# Minibinder variants against a *Jiangella anatolica* protein

The target is the nucleotide modification associated domain-containing protein from *Jiangella anatolica*.

Target sequence: MSCHPSCQHEPIPEPAMSVEDLAEALGHTLPPKKPTLLQETDDSEFGKAASDVFSEAEELLLRKNHDYGSKNISLSPGGPLNGLRVRMWDKMARINNLVDKDVEPSNESLRDSFIDLLNYSAIALMVLDGKWPE

Starting binder: MSIEEEQRAEWRRLARKVIEIAKDDDLYKYPVKKLRRAIEEGGDLEMLLALLHSELQDLVEEHPGNEEAKKIKEQLIELILAWKEANQ

Folding the sequences together gives this model.
Amino acid sequence: MSCHPSCQHEPIPEPAMSVEDLAEALGHTLPPKKPTLLQETDDSEFGKAASDVFSEAEELLLRKNHDYGSKNISLSPGGPLNGLRVRMWDKMARINNLVDKDVEPSNESLRDSFIDLLNYSAIALMVLDGKWPE
Amino acid sequence: MSIEEEQRAEWRRLARKVIEIAKDDDLYKYPVKKLRRAIEEGGDLEMLLALLHSELQDLVEEHPGNEEAKKIKEQLIELILAWKEANQ
């Protein structure tokens, strides 16, 4: 022991709880009740805050696509993923500058930069899935 | 002068115009520094085009009333299309 003496009886596989008991304790029924646990998290204060951020980003993404279309990403030299990584590098540089400088940036400017990063990642996933328009 | 040398010269011309638009905005301090370095050092033309394209998209979106930025972006798109044709 040792984990030292307190670990001398390292558990041998005796199930402390059945699979059914564990599922109930976690708010599951096997399948399809795994989403039930996630739904309880979504109804929480944390879940709502997270959902609100993704909803805001989605609304902006849809509005920018309506206003500007998909060709800024599709036409990117080197392809859409190359264009996205360049944009993400520049957005991080802007965030670093805002975080590091003496002048007080507005929280809106930082927030806008992080929302743009979130949406660039979403666009990248759409490109990888073949769902971003050419 | 080769096609590539002409395209690099045009890239530098457009990049200098972007720097003039963005140089006084602290939020573009890093992109301006990066563009100045790219003008001095050169580099992979594909990446240079991607860099400037990204910066101009951002400028046009943040400053929708800046007609000079829109004009520069149109010129860059023409350069990108010419570059793509030359590389087929």
């Amino acid at each position: 022991m040792s984990c030292h003496p307190s670990c001398q009886h390292e558990p041998i596989p005796e199930p402390a709880m059945s699979v059914e008991d564990l599922a109930e304790a976690l708010g599951h029924t096997l399948p399809p009740k795994k989403p039930t646990l996630l739904q309880e998290t979504d109804d929480s204060e944390f879940g709502k805050a997270a959902s609100d951020v993704f909803s805001e980003a989605e609304e902006l993404l849809l509005r920018k696509n309506h206003d500007y279309g998909s060709k800024n990403i599709s036409l990117s030299p080197g392809g859409p993923l190359n264009g996205l990584r360049v944009r993400m590098w520049d957005k991080m540089a802007r965030i670093n500058n805002l975080v590091d400088k003496d002048v007080e940036p507005s929280n809106e400017s930082l927030r806008d930069s992080f929302i743009d990063l979130l949406n660039y990642s979403a666009i990248a996933l759409m490109v990888l899935d073949g769902k971003w328009p050419e | 002068m080769s096609i590539e040398e002409e395209q690099r010269a045009e890239w530098r011309r457009l990049a200098r115009k972007v720097i003039e638009i963005a140089k006084d905005d602290d939020l573009y301090k890093y992109p301006v520094k990066k563009l100045r370095r790219a003008i001095e050092e050169g580099g992979d033309l594909e990446m240079l085009l991607a860099l400037l394209h990204s910066e101009l998209q951002d400028l046009v979106e943040e400053h929708p009333g800046n007609e000079e930025a829109k004009k520069i972006k149109e010129q860059l798109i023409e350069l990108i299309l010419a570059w793509k044709e030359a590389n087929q």

All structures and binding effects here are predictions, not measurements, and may be mistaken.

## Helix 2 and the middle of helix 3

Y30V replaces a tyrosine in binder helix 2 that rests against target A93. Predicted binding is essentially unchanged, and the starting design remains the baseline. V30 makes no stable contact, and binder L27 leaves target R94, suggesting that these contacts contribute little at this stage.

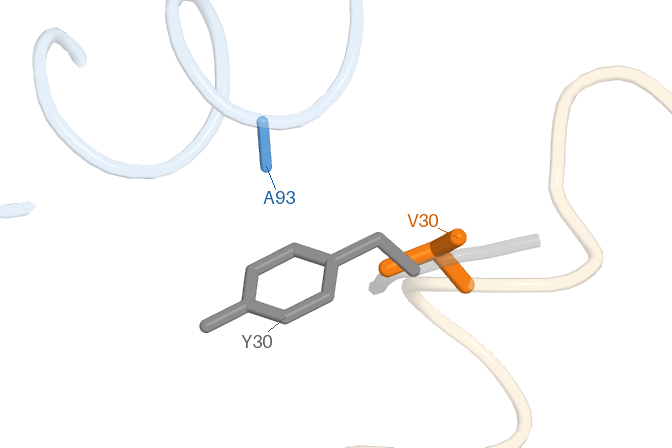
Y30V beside target A93, with the old side chain gray, the new one orange and target residues blue. Throughout, dashed lines are the polar contacts of just the one model drawn; a bond that most other predictions lack is treated as absent in the text.

H53T, Q57N and E61L alter binder helix 3, where H53 and Q57 both lie against target N72 and hydrogen-bond to R87, and E61 pairs with target K64 and touches Y68. The variant is expected to be a much weaker binder. It cannot be placed reliably on the target. Shortening two polar side chains while removing a charge may strip away too many anchors.

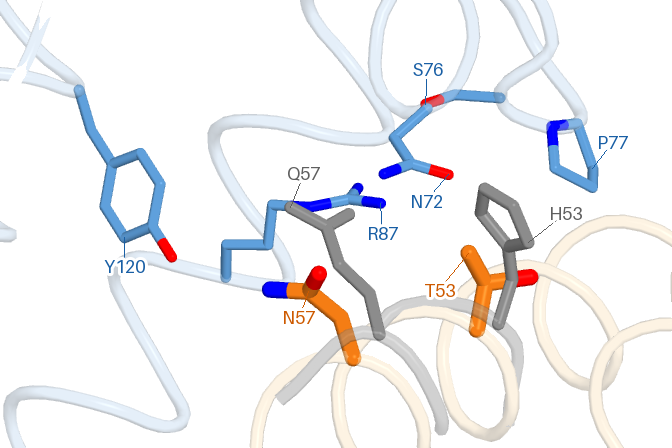
H53T and Q57N, overlaid on the earlier pose, near target N72, S76, P77, R87 and Y120.

## The start of helix 3 and the target's P77 loop

E46S shortens a binder glutamate that sits against target P77 and G78. Predicted binding is sharply reduced. No convincing complex forms, perhaps because serine has neither the reach nor the charge of glutamate.

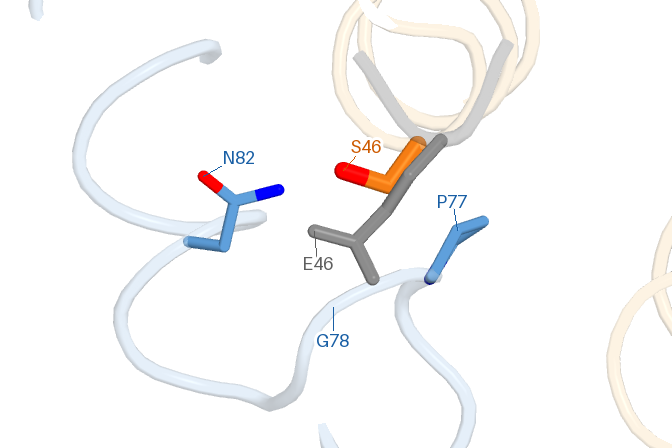
E46S near target P77, G78 and N82.

E46H puts a ring at the same contact with target P77 and G78. The modelled interaction gets weaker. H46 retains only P77, and binder A50 slips off that proline, although binder E61 adds packing against target K64. The ring may fit the loop less well.

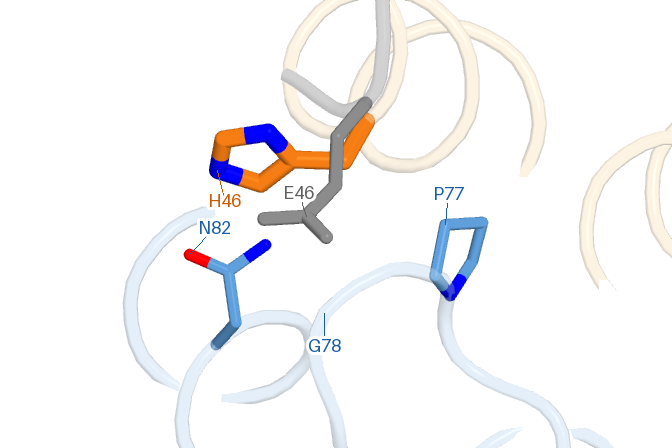
E46H with target P77, G78 and N82.

E46P replaces the glutamate facing target P77 and G78 with proline. This variant underperforms badly in silico. Its placement is uncertain; proline lacks the charge and could also reshape the start of the helix.

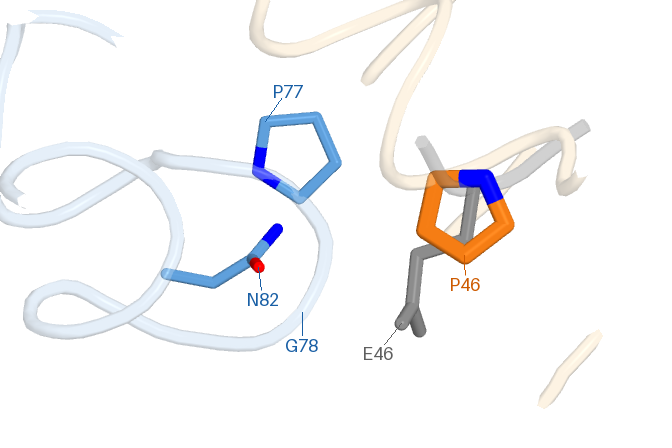
E46P alongside target P77, G78 and N82.

M47H changes the next binder residue, which only grazes target N82, R85 and V86. Predicted binding is weaker. H47 holds no lasting contact, while binder E61 gains packing on target K64. Methionine's light contact or stronger helix preference may matter, but the contacts give no clear explanation.

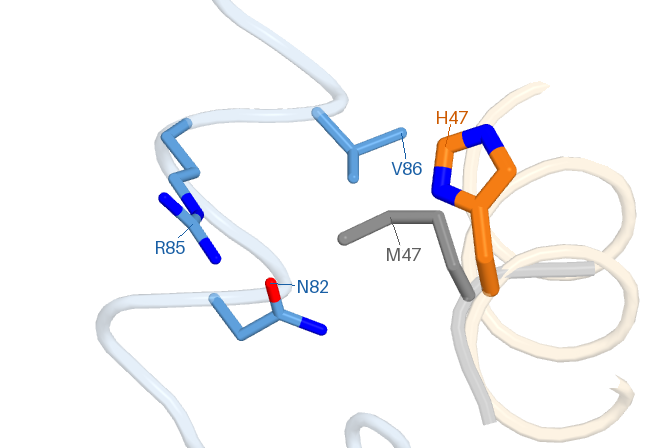
M47H near target N82, R85 and V86.

## Helix 3 and its neighbors along the target's N72–R94 face

Q57E adds a charge to a binder residue that touches target N72 and hydrogen-bonds to R87. Predicted binding is reduced. Yet E57 forms a salt bridge with R87 and a hydrogen bond to N72. The cost of removing water from a carboxylate may exceed what these bonds return.

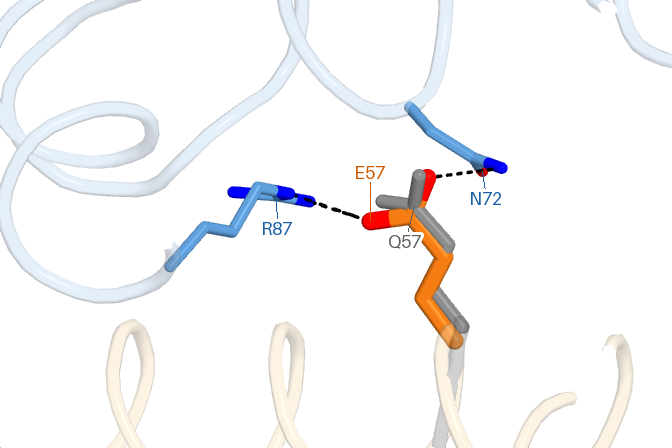
Q57E with target N72 and R87.

Q7L, D26P and E62D come together. Binder Q7 in helix 1 and E62 in helix 3 have no stable target contacts, and loop residue D26 brushes target N97 and K101. Predicted binding is greatly improved, and all three mutations enter the baseline.

D62 forms a salt bridge with target R94, while L7 and P26 make no steady contact. Binder Y28 gains a hydrogen bond to target R94, binder S54 gains one to D90, and binder Q57 shifts its hydrogen bond from R87 to N72. Proline may stiffen the loop and the shorter acid may align better with R94, but their contributions cannot be separated.

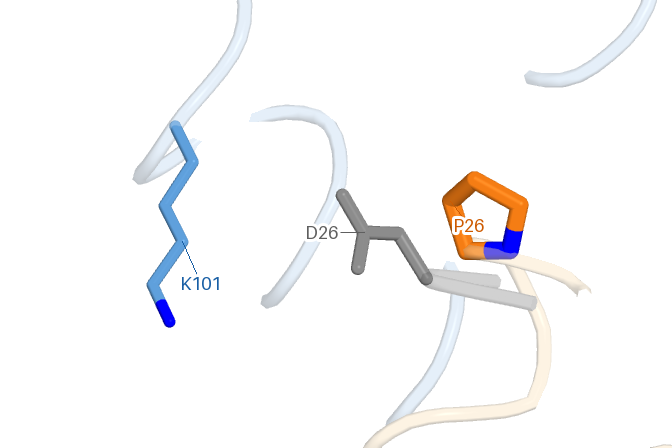
D26P near target K101.

Y30F, K34R and H53Q change three binder residues: Y30 lies on target A93, K34 pairs with D90, and H53 now only skims N72, S76, P77 and R87. The modelled interaction gets much weaker. F30 spreads over target A93, N96 and N97, R34 keeps the salt bridge, and Q53 hydrogen-bonds to S76 and the N72 backbone. However, binder Q57 and K73 lose contacts with target R87 and N72 respectively, and binder D58 approaches the like-charged target D90. These shifts may outweigh the gains.

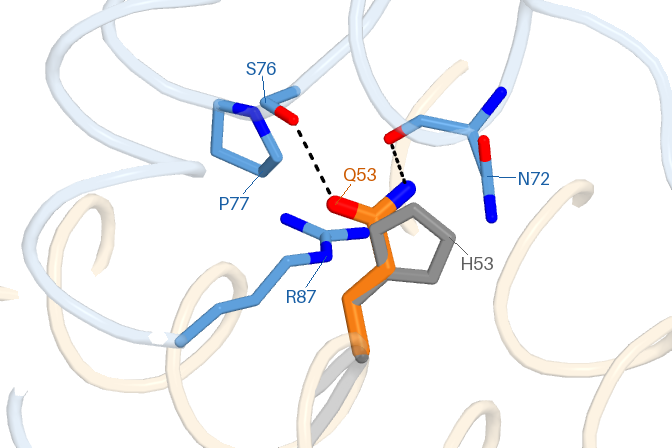
H53Q among target N72, S76, P77 and R87.

## Helices 3 and 4 around target N72–G78

E46M substitutes an uncharged chain of similar length against target P77 and G78. Predicted binding is far weaker. M46 keeps both contacts, so covering the loop appears insufficient. Elsewhere, binder Q57 leaves target R87 and binder K84 bonds to the target L75 backbone.

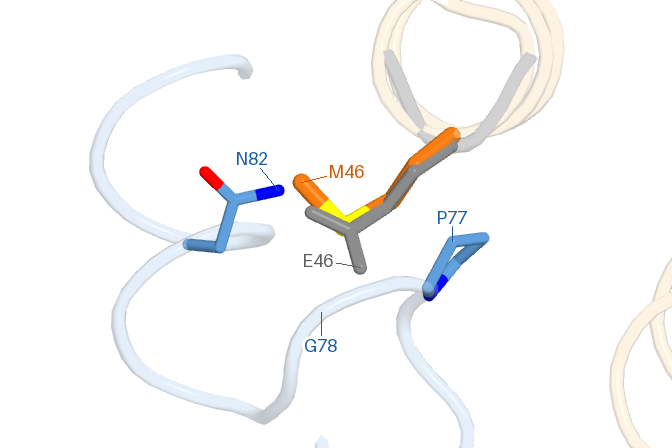
E46M beside target P77, G78 and N82.

I77E replaces an isoleucine in binder helix 4 that lightly touches target L75. The variant underperforms in silico. E77 only brushes target N72, although binder Q57 and K84 gain contacts with N72 and L75 respectively. An unpaired charge probably suits the neighborhood of a leucine less well than isoleucine does.

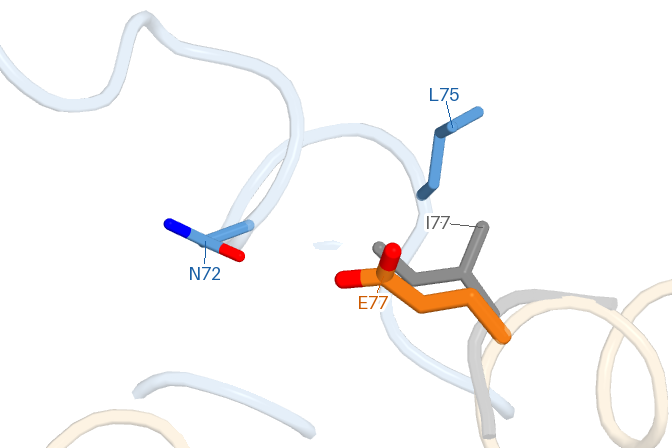
I77E near target N72 and L75.

E46K reverses the binder's charge beside target P77 and G78. Predicted binding drops steeply. K46 still touches both, but binder L27 loses target R94, binder S54 loses its bond to D90, and binder D58 moves close to that aspartate. The failures at position 46 all remove a negative charge, which may complement this arginine-rich target face or stabilize the first turn of helix 3. E46 itself shows no salt bridge with the target.

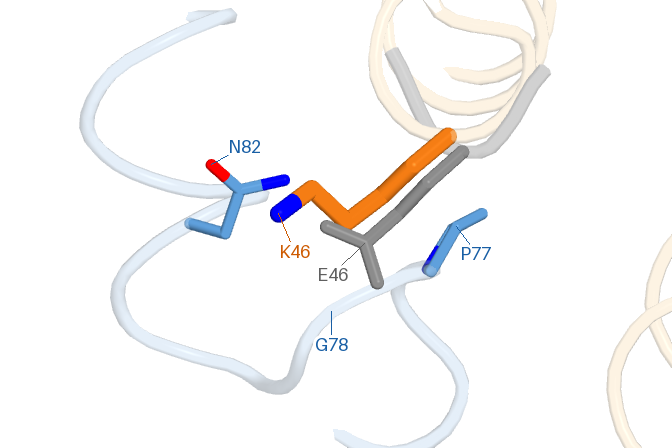
E46K with target P77, G78 and N82.

## The binder's L27 loop and the flanks of the interface

L27E, H53R and L81R introduce three charges. Binder L27 rests on target R94 and L98, H53 skims the N72–P77 stretch and R87, and L81 grazes L75. The variant is expected to be a far weaker binder. No reliable pose emerges. Lost hydrophobic contact and repulsion between binder R53 and target R87 are both plausible causes.

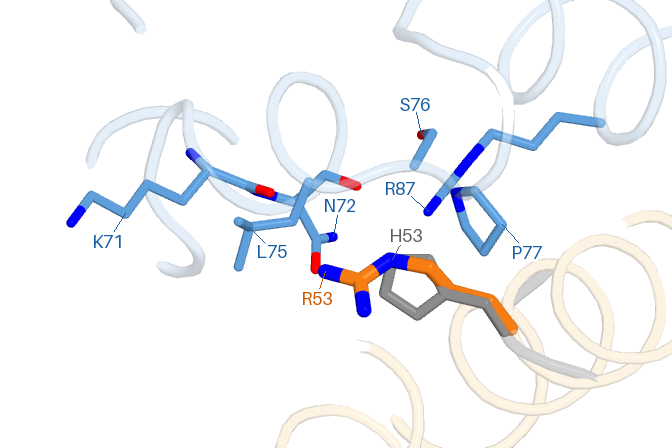
H53R, overlaid on the earlier pose, near target N72, S76, P77 and R87.

K29L, E46N and D58S remove three charges. Binder K29 has no regular partner, E46 covers target P77 and G78, and D58 pairs with target K91. Predicted binding is greatly reduced. N46 keeps the loop contacts, but S58 forms no salt bridge and L29 only brushes target N97 and K101. Binder P26, Y28 and Y30 gain contacts, while L27 leaves target R94 and both A50 and W83 leave P77. The binder may shift away from the proline once both acids are gone.

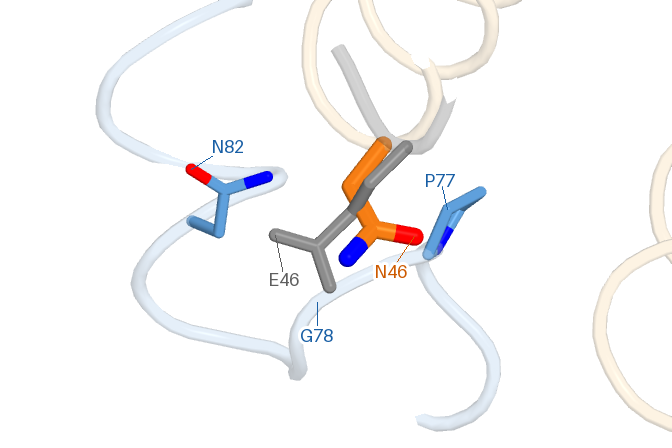
E46N alongside target P77, G78 and N82.

E46L, D58S and L81V change the binder's contacts with target P77 and G78, its salt bridge to K91 and its slight contact with L75. The modelled interaction gets far weaker. The binder has no dependable placement, consistent with a need for E46, although the other mutations may contribute.

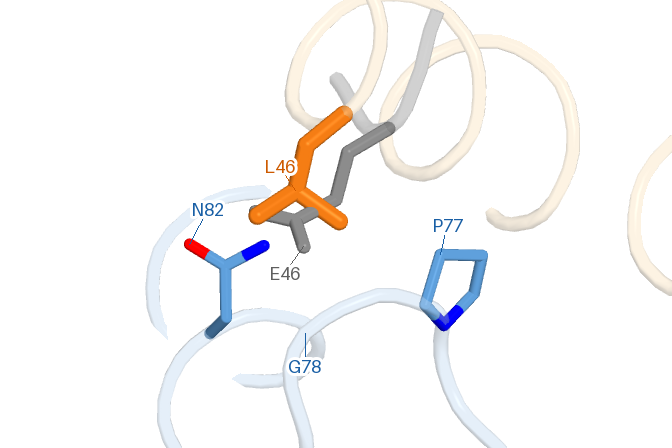
E46L near target P77, G78 and N82.

L27W, Y28Q and E61M affect two regions. Binder L27 touches target R94 and L98, and Y28 hydrogen-bonds to R94. Binder E61 lies against target K64 and Y68, pairing with the lysine but sitting near the like-charged D116. This variant heavily underperforms in silico. Its pose is unresolved. Tryptophan may crowd the loop, and any relief of repulsion from D116 apparently fails to offset the other changes.

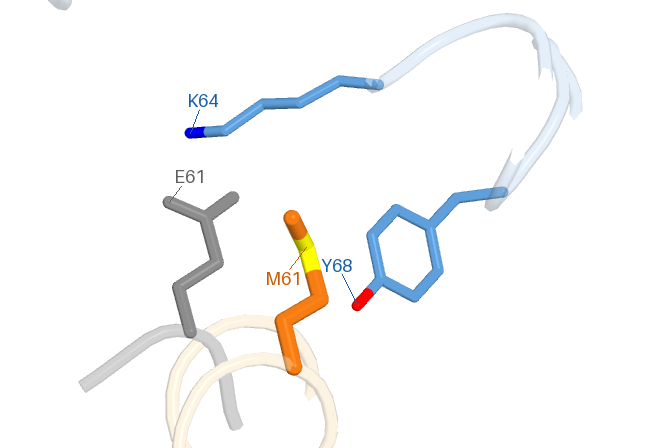
E61M with target K64 and Y68.

## Helix 3 opposite target V86 and D90

L51Y enlarges a binder residue that only just reaches target V86 and D90. Predicted binding is stronger, and the mutation is kept. Y51 packs against both, probably filling space that leucine leaves open. Binder Y30 moves from target A93 to N97 and hydrogen-bonds to D102, while binder K34 gives up its salt bridge with target D90.

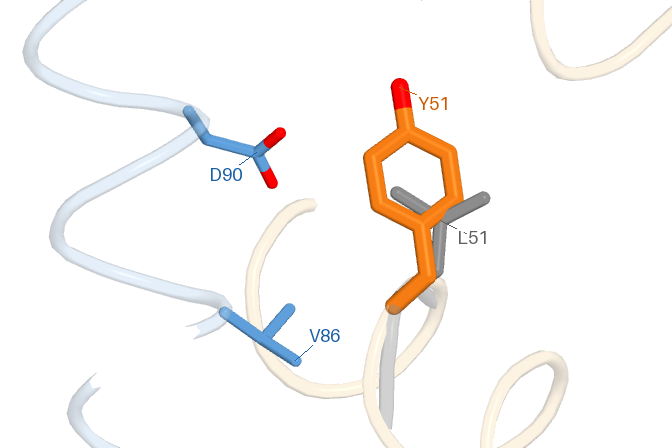
L51Y beside target V86 and D90.

## What the predictions favor

The best design carries Q7L, D26P, L51Y and E62D. Its predicted binding is much stronger than that of the starting design, and its interface is modelled with confidence.

Final binder: MSIEEELRAEWRRLARKVIEIAKDDPLYKYPVKKLRRAIEEGGDLEMLLAYLHSELQDLVEDHPGNEEAKKIKEQLIELILAWKEANQ

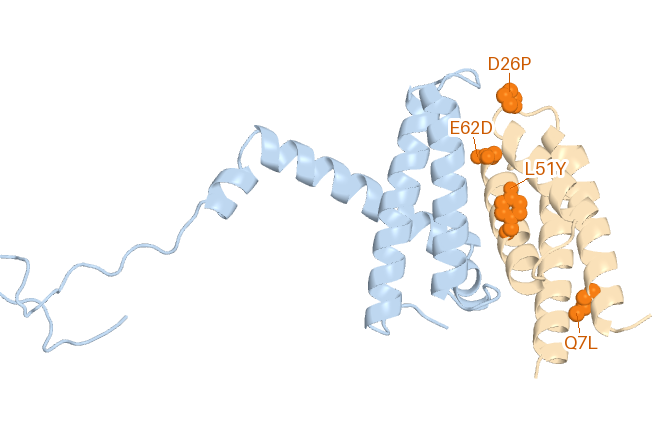
The final complex, with the target pale blue, the binder pale orange and side chains that differ from the start as orange spheres.

The predictions favor a binder that surrounds target P77 with nonpolar side chains, here L49, A50, I80 and W83, and keeps glutamate at position 46. Every variant that replaces E46 is predicted to bind more weakly, even when the loop contacts survive. Along helix 3, they favor an aromatic residue at 51 against target V86 and D90, and neutral polar S54 and Q57 hydrogen-bonding to D90 and N72.

Binder acids D58, E61 and D62 meet target K91, K64 and R94 respectively, while binder L27 and Y28 add packing and a hydrogen bond at R94. Support for these positions comes from contacts and combined mutations, so it is less direct.

The predictions disfavor histidine at binder position 47, glutamate at 57 or 77, and the combined mutations that remove polar anchors from helix 3. An added salt bridge or hydrogen bond does not by itself ensure stronger predicted binding.